Substitutions in a Minibinder Against a DUF222 Domain-Containing Protein

The target was a DUF222 domain-containing protein from Blastococcus litoris.

Target sequence: MTVTSVDVGPPEPEFLPAGVTARDTRLGELLPVSSRTDAELAVELQRIEQAEGQLAAYKLEVVAELADRRPDTHDRQIGEPGAASPDWLPGPGREPAAGVSEFFADELAIILGCSRTAATKLADCALLLRDRLPATWAALADGEVDWPRARAL

Starting binder sequence: SARLKALIKYLEKKKKESPKKFKRINKAIDGQMKEVKEALKAAGGKDPELKKMLALLKSFKKGAERSEKKDKFVIKLLEKEVEEEEEEERRNQ

Computed backbone of the complex, before any changes:
């Protein structure tokens, strides 16, 4: 097989229906950057950071809703069949949020592909911002604050 | 030009709105921090939830300060570009 051959897969159709591609359109194809000035690119970076904050606030809202659906009322009590070991206690920063299943952080960690510790911190943050710090959450949700931890979420 | 008019409009809006935004945000964060600090003192400094709330508020306060600094820098970049574009348009008339 020669390296100039395109026999590694079927050729693309000569014509595709409008709006259909072999892959999703990249943002750089919709929003090209090469023709913009330095100031315009700086503004665009700020808009990107604002959108990241808005997405982070939404992610926190989704996490808080999922936590609501995992109440500890269905966890087995100490001494019941299938209960967690009576001698197990979470370490500092690993305690489940009040009223939330002790297993929620494990589930969230799988969903997001992060550590259980990171999932616990995310759930705590989500519930605190929603329930105790709504003005602070609103600033993030409106893209008004560049909160560095939001980009780590 | 239409591009220059859009730049001037965006710059003027940003210069007007950025200080109002951060004044409002800082007032809200500082107010909540005062309430949480008072509650934590009343609890003997040992309420884990209040400690977490205070840490979040401090982190957001620093974030707001960084955002304000970034806005000031970008405003300077926009002012420079508007001046350059206005000079270029004068040269081309």
């Amino acid at each position: 097989m020669t390296v100039t051959s395109v026999d590694v897969g079927p050729p693309e159709p000569e014509f595709l229906p409008a709006g259909v591609t072999a892959r999703d359109t990249r943002l750089g194809e919709l929003l090209p950057v090469s023709s913009r000035t330095d100031a315009e690119l700086a503004v665009e970076l700020q808009r990107i950071e604002q959108a990241e904050g808005q997405l982070a606030a939404y992610k926190l809202e989704v996490v808080a809703e999922l936590a609501d659906r995992r109440p500890d009322t269905h966890d087995r009590q100490i001494g019941e069949p299938g209960a967690a070991s009576p001698d197990w206690l979470p370490g500092p920063g690993r305690e489940p949020a009040a009223g939330v299943s002790e297993f929620f952080a494990d589930e969230l960690a799988i969903i997001l592909g992060c550590s259980r510790t990171a999932a616990t911190k995310l759930a705590d943050c989500a519930l605190l911002l929603r329930d105790r710090l709504p003005a602070t959450w609103a600033a993030l949700a409106d893209g008004e604050v560049d909160w560095p931890r939001a980009r780590a979420l | 030009s239409a591009r220059l008019k859009a730049l001037i409009k965006y710059l003027e809006k940003k210069k007007k709105e950025s200080p109002k935004k951060f004044k409002r945000i800082n007032k809200a964060i500082d107010g909540q921090m005062k309430e949480v600090k008072e509650a934590l003192k009343a609890a003997g400094g040992k309420d884990p939830e209040l400690k977490k709330m205070l840490a979040l508020l401090k982190s957001f306060k620093k974030g707001a300060e960084r955002s304000e600094k970034k806005d000031k820098f970008v405003i300077k970049l926009l002012e420079k570009e508007v001046e350059e574009e206005e000079e270029e348009e004068r040269r081309n008339q």

Every structure and every change in binding came from computation, not measurement.

Mutant 1. In the presence of Ser59→Ala and Phe60→Leu, predicted binding appeared unaffected. On the binder's second helix, Phe60 had filled a largely hydrophobic patch formed by the target's Leu129, Thr136, Leu140, Val145 and Trp147. The smaller leucine reached only Leu140 and Trp147, and Ala59 gave up serine's hydrogen bond to Trp147. These lost contacts were apparently dispensable or offset elsewhere. The starting design remained the incumbent, the best design so far.

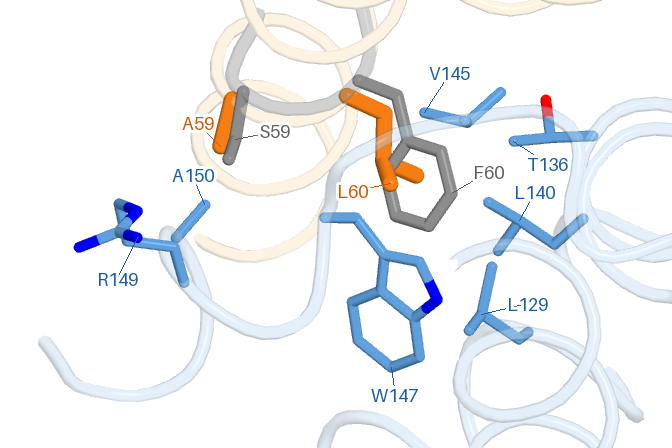
Phe60→Leu and Ser59→Ala near the target's Leu140, Val145 and Trp147, with old side chains gray, new ones orange and target residues blue. These views use one predicted model apiece and draw its polar contacts as dashes; the text goes by what most predictions agree on, which may be fewer bonds.

Mutant 2. After Gln32→Glu and Phe60→Met, the binder was predicted to bind tighter. Gln32, on the first helix, had hydrogen-bonded to the target's Thr136. Glutamate kept that bond, added bonds to the backbone of Ala135 and Thr136, and lay against Leu133 and Ala135. A carboxylate suits the exposed backbone NH groups at the start of a helix, which may explain the gain. The flexible Met60 covered phenylalanine's patch except for Leu129. Neither substitution was tested alone, and both passed into the new incumbent.

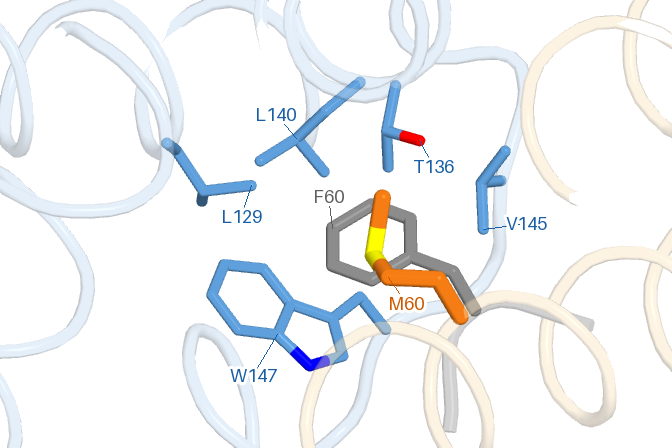
Phe60→Met among the target's Leu129, Thr136, Leu140, Val145 and Trp147.

Mutant 3. The binder was changed by Glu32→Thr and Met60→Tyr, and what followed was a large predicted impairment. Threonine, probably too short, made none of glutamate's hydrogen bonds and only grazed the target's Leu133. Tyr60 touched the target's Thr136 and Val145 but lost Leu140 and Trp147. Since phenylalanine had fitted here, the added hydroxyl was a likelier problem than the ring. The incumbent stayed.

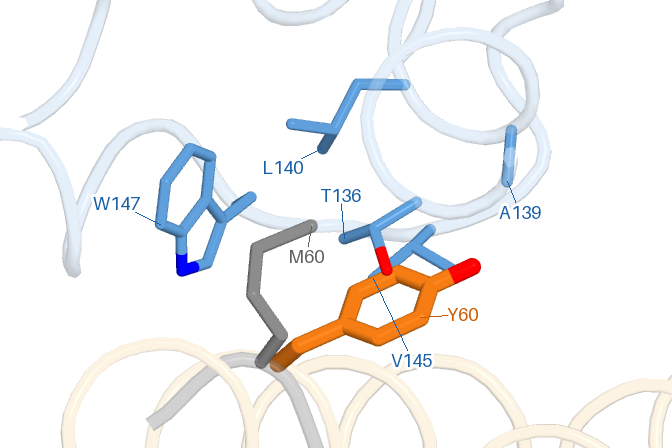
Met60→Tyr beside the target's Thr136, Leu140, Val145 and Trp147.

Mutant 4. Taken together, Phe22→Lys and Met53→Tyr appeared to disfavor binding strongly in the prediction. Met53, on the second helix, had nestled against the target's Leu128, Arg132 and Leu133. Tyrosine gained a hydrogen bond to Arg132 but lost Leu133, perhaps because a rigid ring could not follow that surface. The binder's Phe22 had only brushed the target's Glu144, and lysine made no lasting contact. Neither substitution was kept.

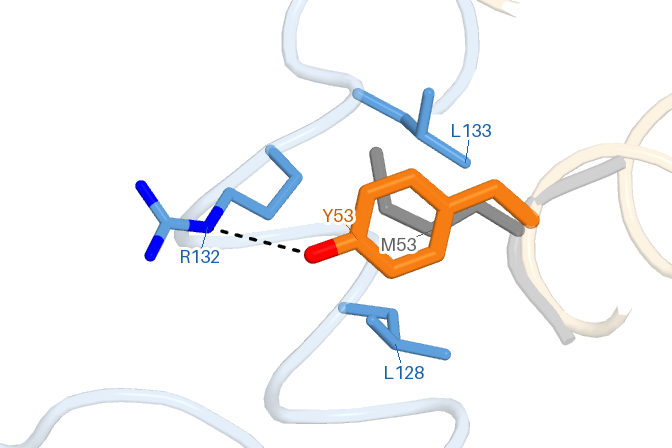
Met53→Tyr with the target's Leu128, Arg132 and Leu133.

Mutant 5. The variant carrying Phe22→Tyr and Ile29→Glu was predicted to bind far less tightly than the incumbent. Both first-helix positions had only marginal contact before and after, 22 with the target's Glu144 and 29 around its Thr136, so their contacts explained little. One possibility was that the added polarity disturbed the binder's own core or placed a charge too near the target's hydrophobic Val145. Both were discarded.

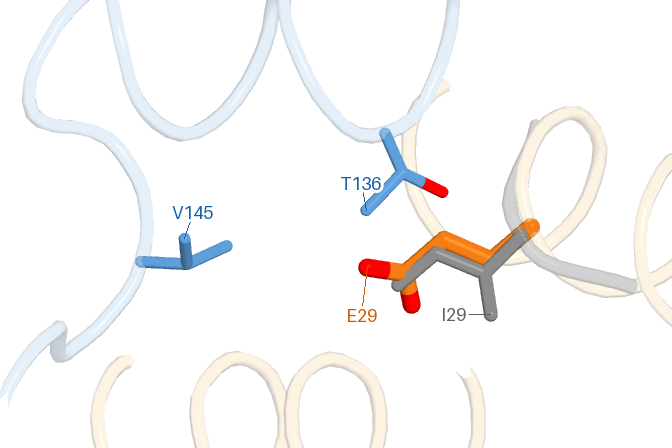
Ile29→Glu near the target's Thr136 and Val145.

Mutant 6. In the presence of Glu32→Leu and Val74→Thr, predicted binding appeared greatly diminished. Leucine rested against the target's Arg132 and Leu133, but its side chain could not hydrogen-bond to Ala135 or Thr136. On the second helix, the more polar Thr74 largely lost valine's contact with the target's Gln46. The whole binder shifted, consistent with Glu32 having helped to position it. The incumbent was retained.

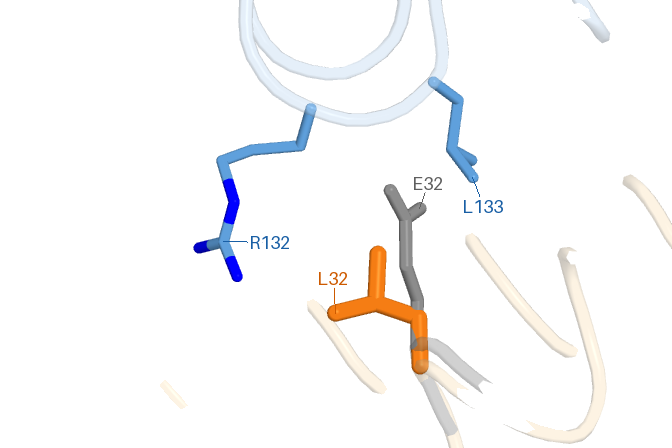
Glu32→Leu by the target's Arg132 and Leu133, with the old binder laid onto the new pose.

Mutant 7. After Ala28→Leu and Glu81→Ser, the binder was expected to bind much more loosely. Glu81, late in the second helix, had lain along the target's Thr37 and Ala39, hydrogen-bonding to Thr37 and to the Ala39 backbone. Serine scarcely reached Ala39. Leu28 met the target's Ala135 as alanine had, but the binder's Glu32 lost its bond to that residue's backbone, possibly through crowding. Both substitutions were dropped.

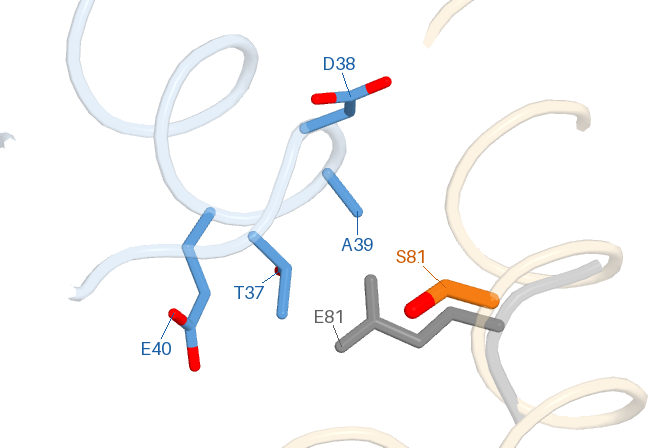
Glu81→Ser beside the target's Thr37, Asp38, Ala39 and Glu40.

Mutant 8. The binder was changed by Glu32→Phe, Met60→Leu, Ala64→Ile and Lys70→Tyr, and a severe impairment was predicted. Phe32 abandoned glutamate's hydrogen bonds for contact with the target's Leu128 and Arg132. Tyr70 traded lysine's salt bridges to the target's Glu49 and Asp146 for contact with Gln46 and a bond to the Ala42 backbone. Leu60 retained only the target's Trp147, Ile64 remained peripheral, and the binder shifted. The lost polar anchors were the likeliest cause, since Leu60 had been tolerated in mutant 1. Nothing carried forward.

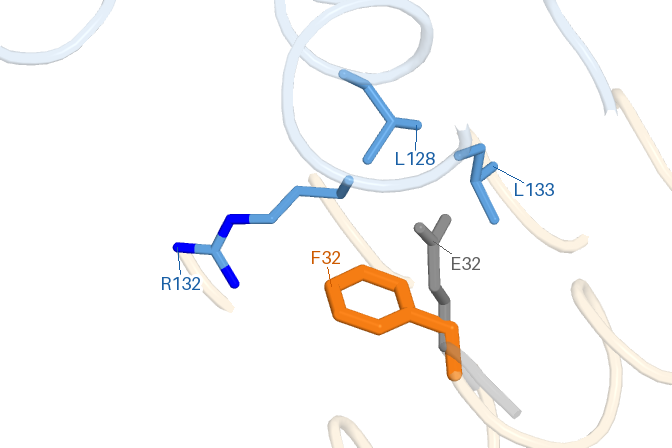
Glu32→Phe near the target's Leu128, Arg132 and Leu133, with the old binder laid onto the new pose.

Mutant 9. As a group, Arg24→Gly, Lys52→Arg, Val74→Gln and Leu77→Ile appeared to disfavor predicted binding. Arg52 preserved lysine's salt bridge to the target's Asp124. Gln74 largely lost valine's contact with the target's Gln46, while Gly24 and Ile77 gave up contacts that were already faint. Glycine may also have weakened the first helix. The incumbent stood.

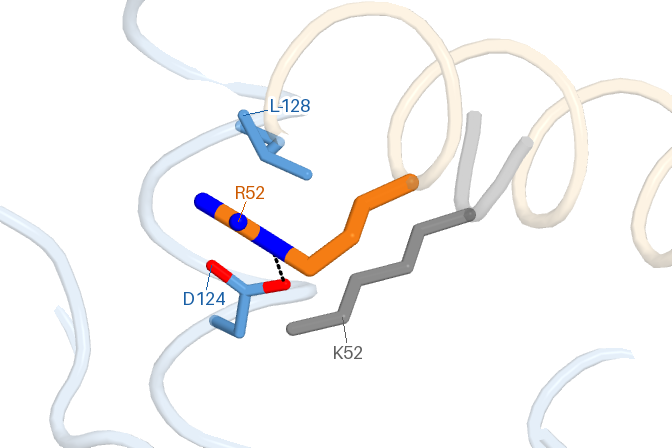
Lys52→Arg with the target's Asp124 and Leu128.

Mutant 10. The Arg3→Ile and Val74→Ile variant was predicted to bind less tightly than the incumbent. Arg3, at the start of the first helix, had formed a salt bridge with the target's Glu40, which uncharged isoleucine could not replace. Ile74, though larger than valine, only skimmed the target's Ala42 and Gln46. The binder's Glu81 also let go of the target's Thr37, suggesting that this end of the interface had loosened. Neither substitution was adopted.

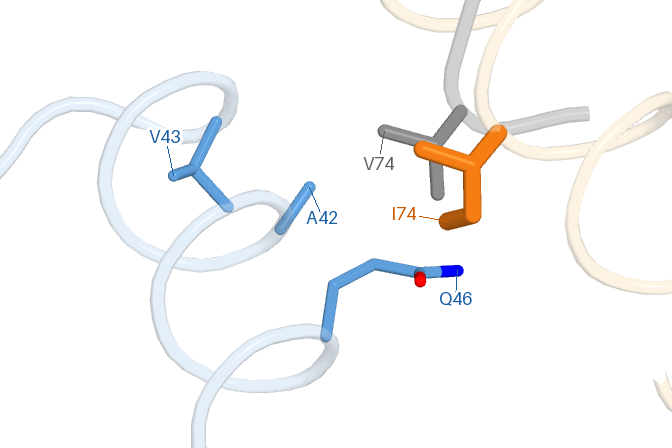
Val74→Ile near the target's Ala42, Val43 and Gln46.

Mutant 11. In the presence of Lys21→His, Val36→Leu, Ser59→Glu and Lys70→Arg, modelled binding appeared sharply diminished. His21, shorter and usually neutral, lost lysine's salt bridge to the target's Glu144. Arg70 kept the bridge to the target's Asp146 but not to its Glu49. Leu36 gained firmer contact with the target's Leu133, and position 59 stayed marginal. Weaker charge pairing plausibly outweighed the added packing, and the incumbent remained.

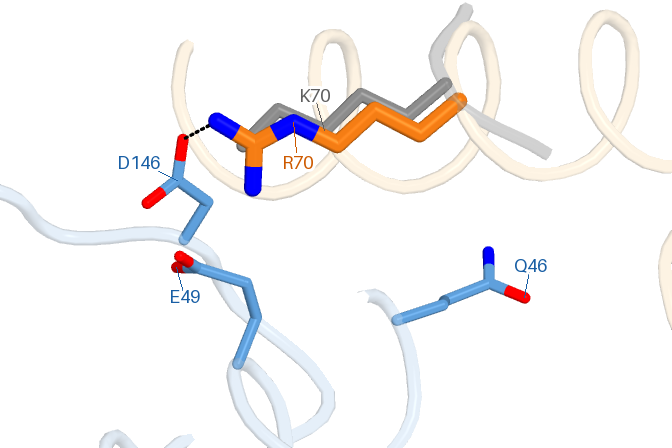
Lys70→Arg with the target's Gln46, Glu49 and Asp146.

Mutant 12. After Lys14→Leu and Val74→Leu, the binder was predicted to bind more loosely. Leu74 extended valine's contact from the target's Gln46 to Ala42 and Val43. However, Leu14 on the first helix lost lysine's hydrogen bond to Gln46, and the binder's Asp71 lost its own bond to that residue. The extra hydrophobic contact apparently did not repay those losses, so both substitutions were set aside.

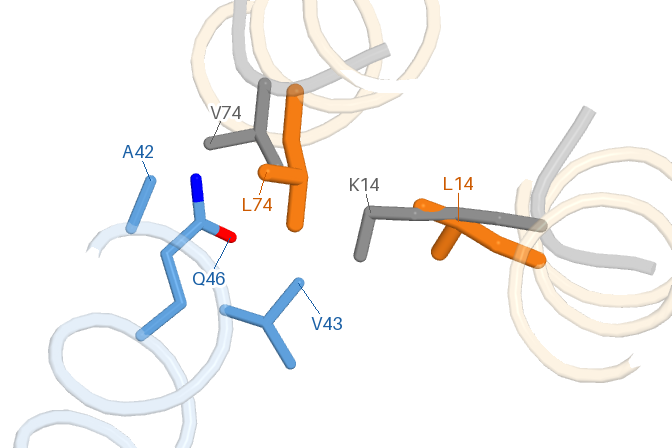
Val74→Leu and Lys14→Leu around the target's Ala42, Val43 and Gln46.

Mutant 13. The binder was changed by Tyr10→Glu, Met60→Leu, Asp71→Glu and Leu77→Ile, and what followed was a predicted enhancement. Glu10, on the first helix, kept tyrosine's contact with the target's Val43 and added a salt bridge to Arg47. Nearby, the binder's Arg3 gained contacts with the target's Ser35 and Thr37, and its Lys14 with Val43. Ile77 settled against the target's Ala39. Meanwhile, Leu60 narrowed its reach to the target's Leu140 and Trp147, and Glu71 lost the hydrogen bond to Gln46. The new charge pair was a plausible source of the gain. All four substitutions entered the new incumbent.

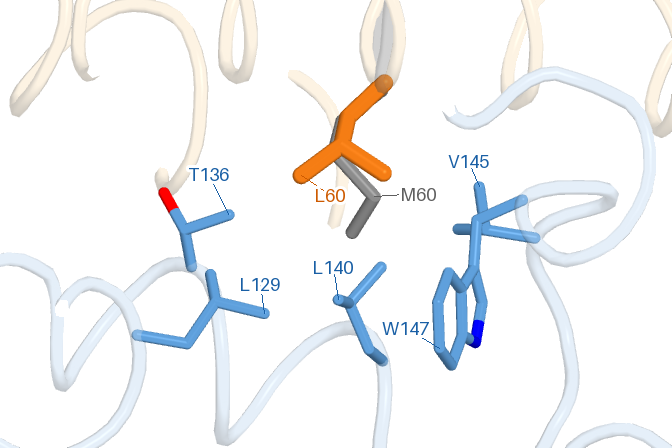
Met60→Leu among the target's Leu129, Thr136, Leu140, Val145 and Trp147.

Mutant 14. Taken together, Glu10→Tyr and Arg66→Lys appeared to disfavor binding in the model. Restoring tyrosine removed the salt bridge to the target's Arg47, and the contacts just gained by the binder's Arg3 and Lys14 disappeared. This supported a role for Glu10 without isolating it, because Lys66 also lost arginine's hydrogen bond to the backbone of the target's Asp146, while keeping the salt bridge. The incumbent was unchanged.

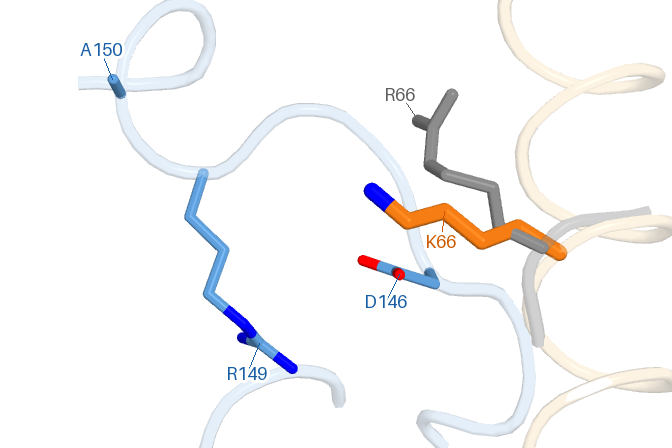
Arg66→Lys beside the target's Asp146, Arg149 and Ala150.

Mutant 15. The variant with Phe22→Leu, Glu49→Lys, Lys52→Arg and Glu81→Tyr was predicted to bind far less tightly than the incumbent. The binder's Glu49 had paired with the target's Arg132, and lysine put a like charge there instead. Tyr81 lay against the target's Asp38, Ala39 and Ala42 but lacked glutamate's hydrogen bonds. Arg52 still paired with the target's Asp124, and Leu22 made no stable contact. Repulsion and lost hydrogen bonds probably contributed, and none of the substitutions was kept.

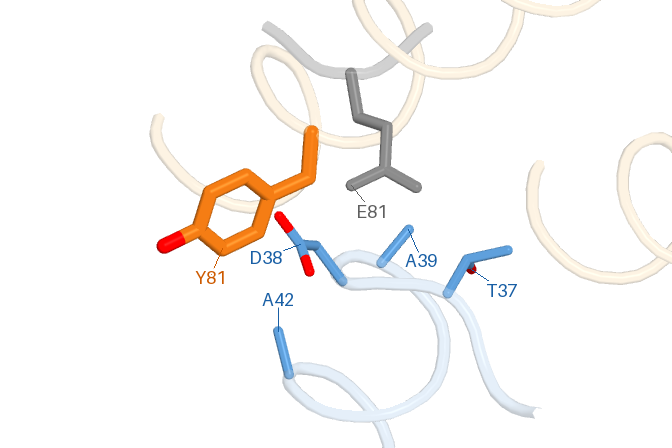
Glu81→Tyr near the target's Thr37, Asp38, Ala39 and Ala42.

Mutant 16. In the presence of Lys52→Met and Ser67→Asp, predicted binding appeared diminished. Met52 exchanged the salt bridge to the target's Asp124 for contact with Leu128. Ser67, on the second helix, had hydrogen-bonded to the backbone of the target's Glu144 and Asp146. Aspartate kept only the Asp146 bond and brought a negative charge against this acidic loop, a likely penalty. The incumbent held.

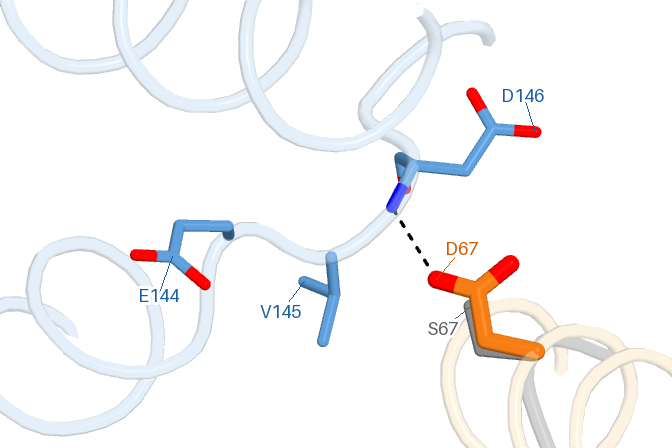
Ser67→Asp beside the target's Glu144, Val145 and Asp146.

The best design overall was mutant 13, predicted to bind better than the start. It carried Tyr10→Glu, Gln32→Glu, Phe60→Leu, Asp71→Glu and Leu77→Ile.

Final binder sequence: SARLKALIKELEKKKKESPKKFKRINKAIDGEMKEVKEALKAAGGKDPELKKMLALLKSLKKGAERSEKKEKFVIKILEKEVEEEEEEERRNQ

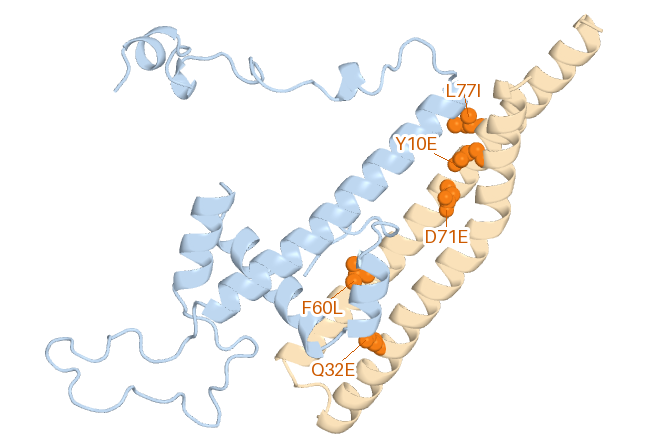
The final complex, with the target pale blue, the binder pale orange and side chains that differ from the start as orange spheres.

Because substitutions always came in groups, the lessons for individual positions remained inferences. The predictions favored a hydrophobic center, with the binder's Met53, Leu56, Leu57 and leucine or methionine at 60 covering the target's surface from Cys125 through Leu133 to Leu140 and Trp147. They also favored glutamates at binder positions 32 and 81, hydrogen-bonded to the target's Ala135 and Thr136 and to its Thr37 and Ala39, respectively.

Around these, the predictions favored complementary charges. The binder's Glu10 and Glu49 faced the target's Arg47 and Arg132. Its Arg3, Lys21, Lys52, Arg66 and Lys70 answered the target's Glu40, Glu144, Asp124, Asp146 and Glu49. The binder's Lys14 and Val74 suited the target's Gln46, and a small, neutral Ser67 suited the acidic loop.

The predictions argued against tyrosine at binder position 53 or 60, like charges at 49 or 67, and trading the hydrogen bonds at 32 or 81 for hydrophobic bulk. Every mutant that replaced the binder's Val74 or Phe22 was also predicted to bind less well, although Phe22 hardly met the target.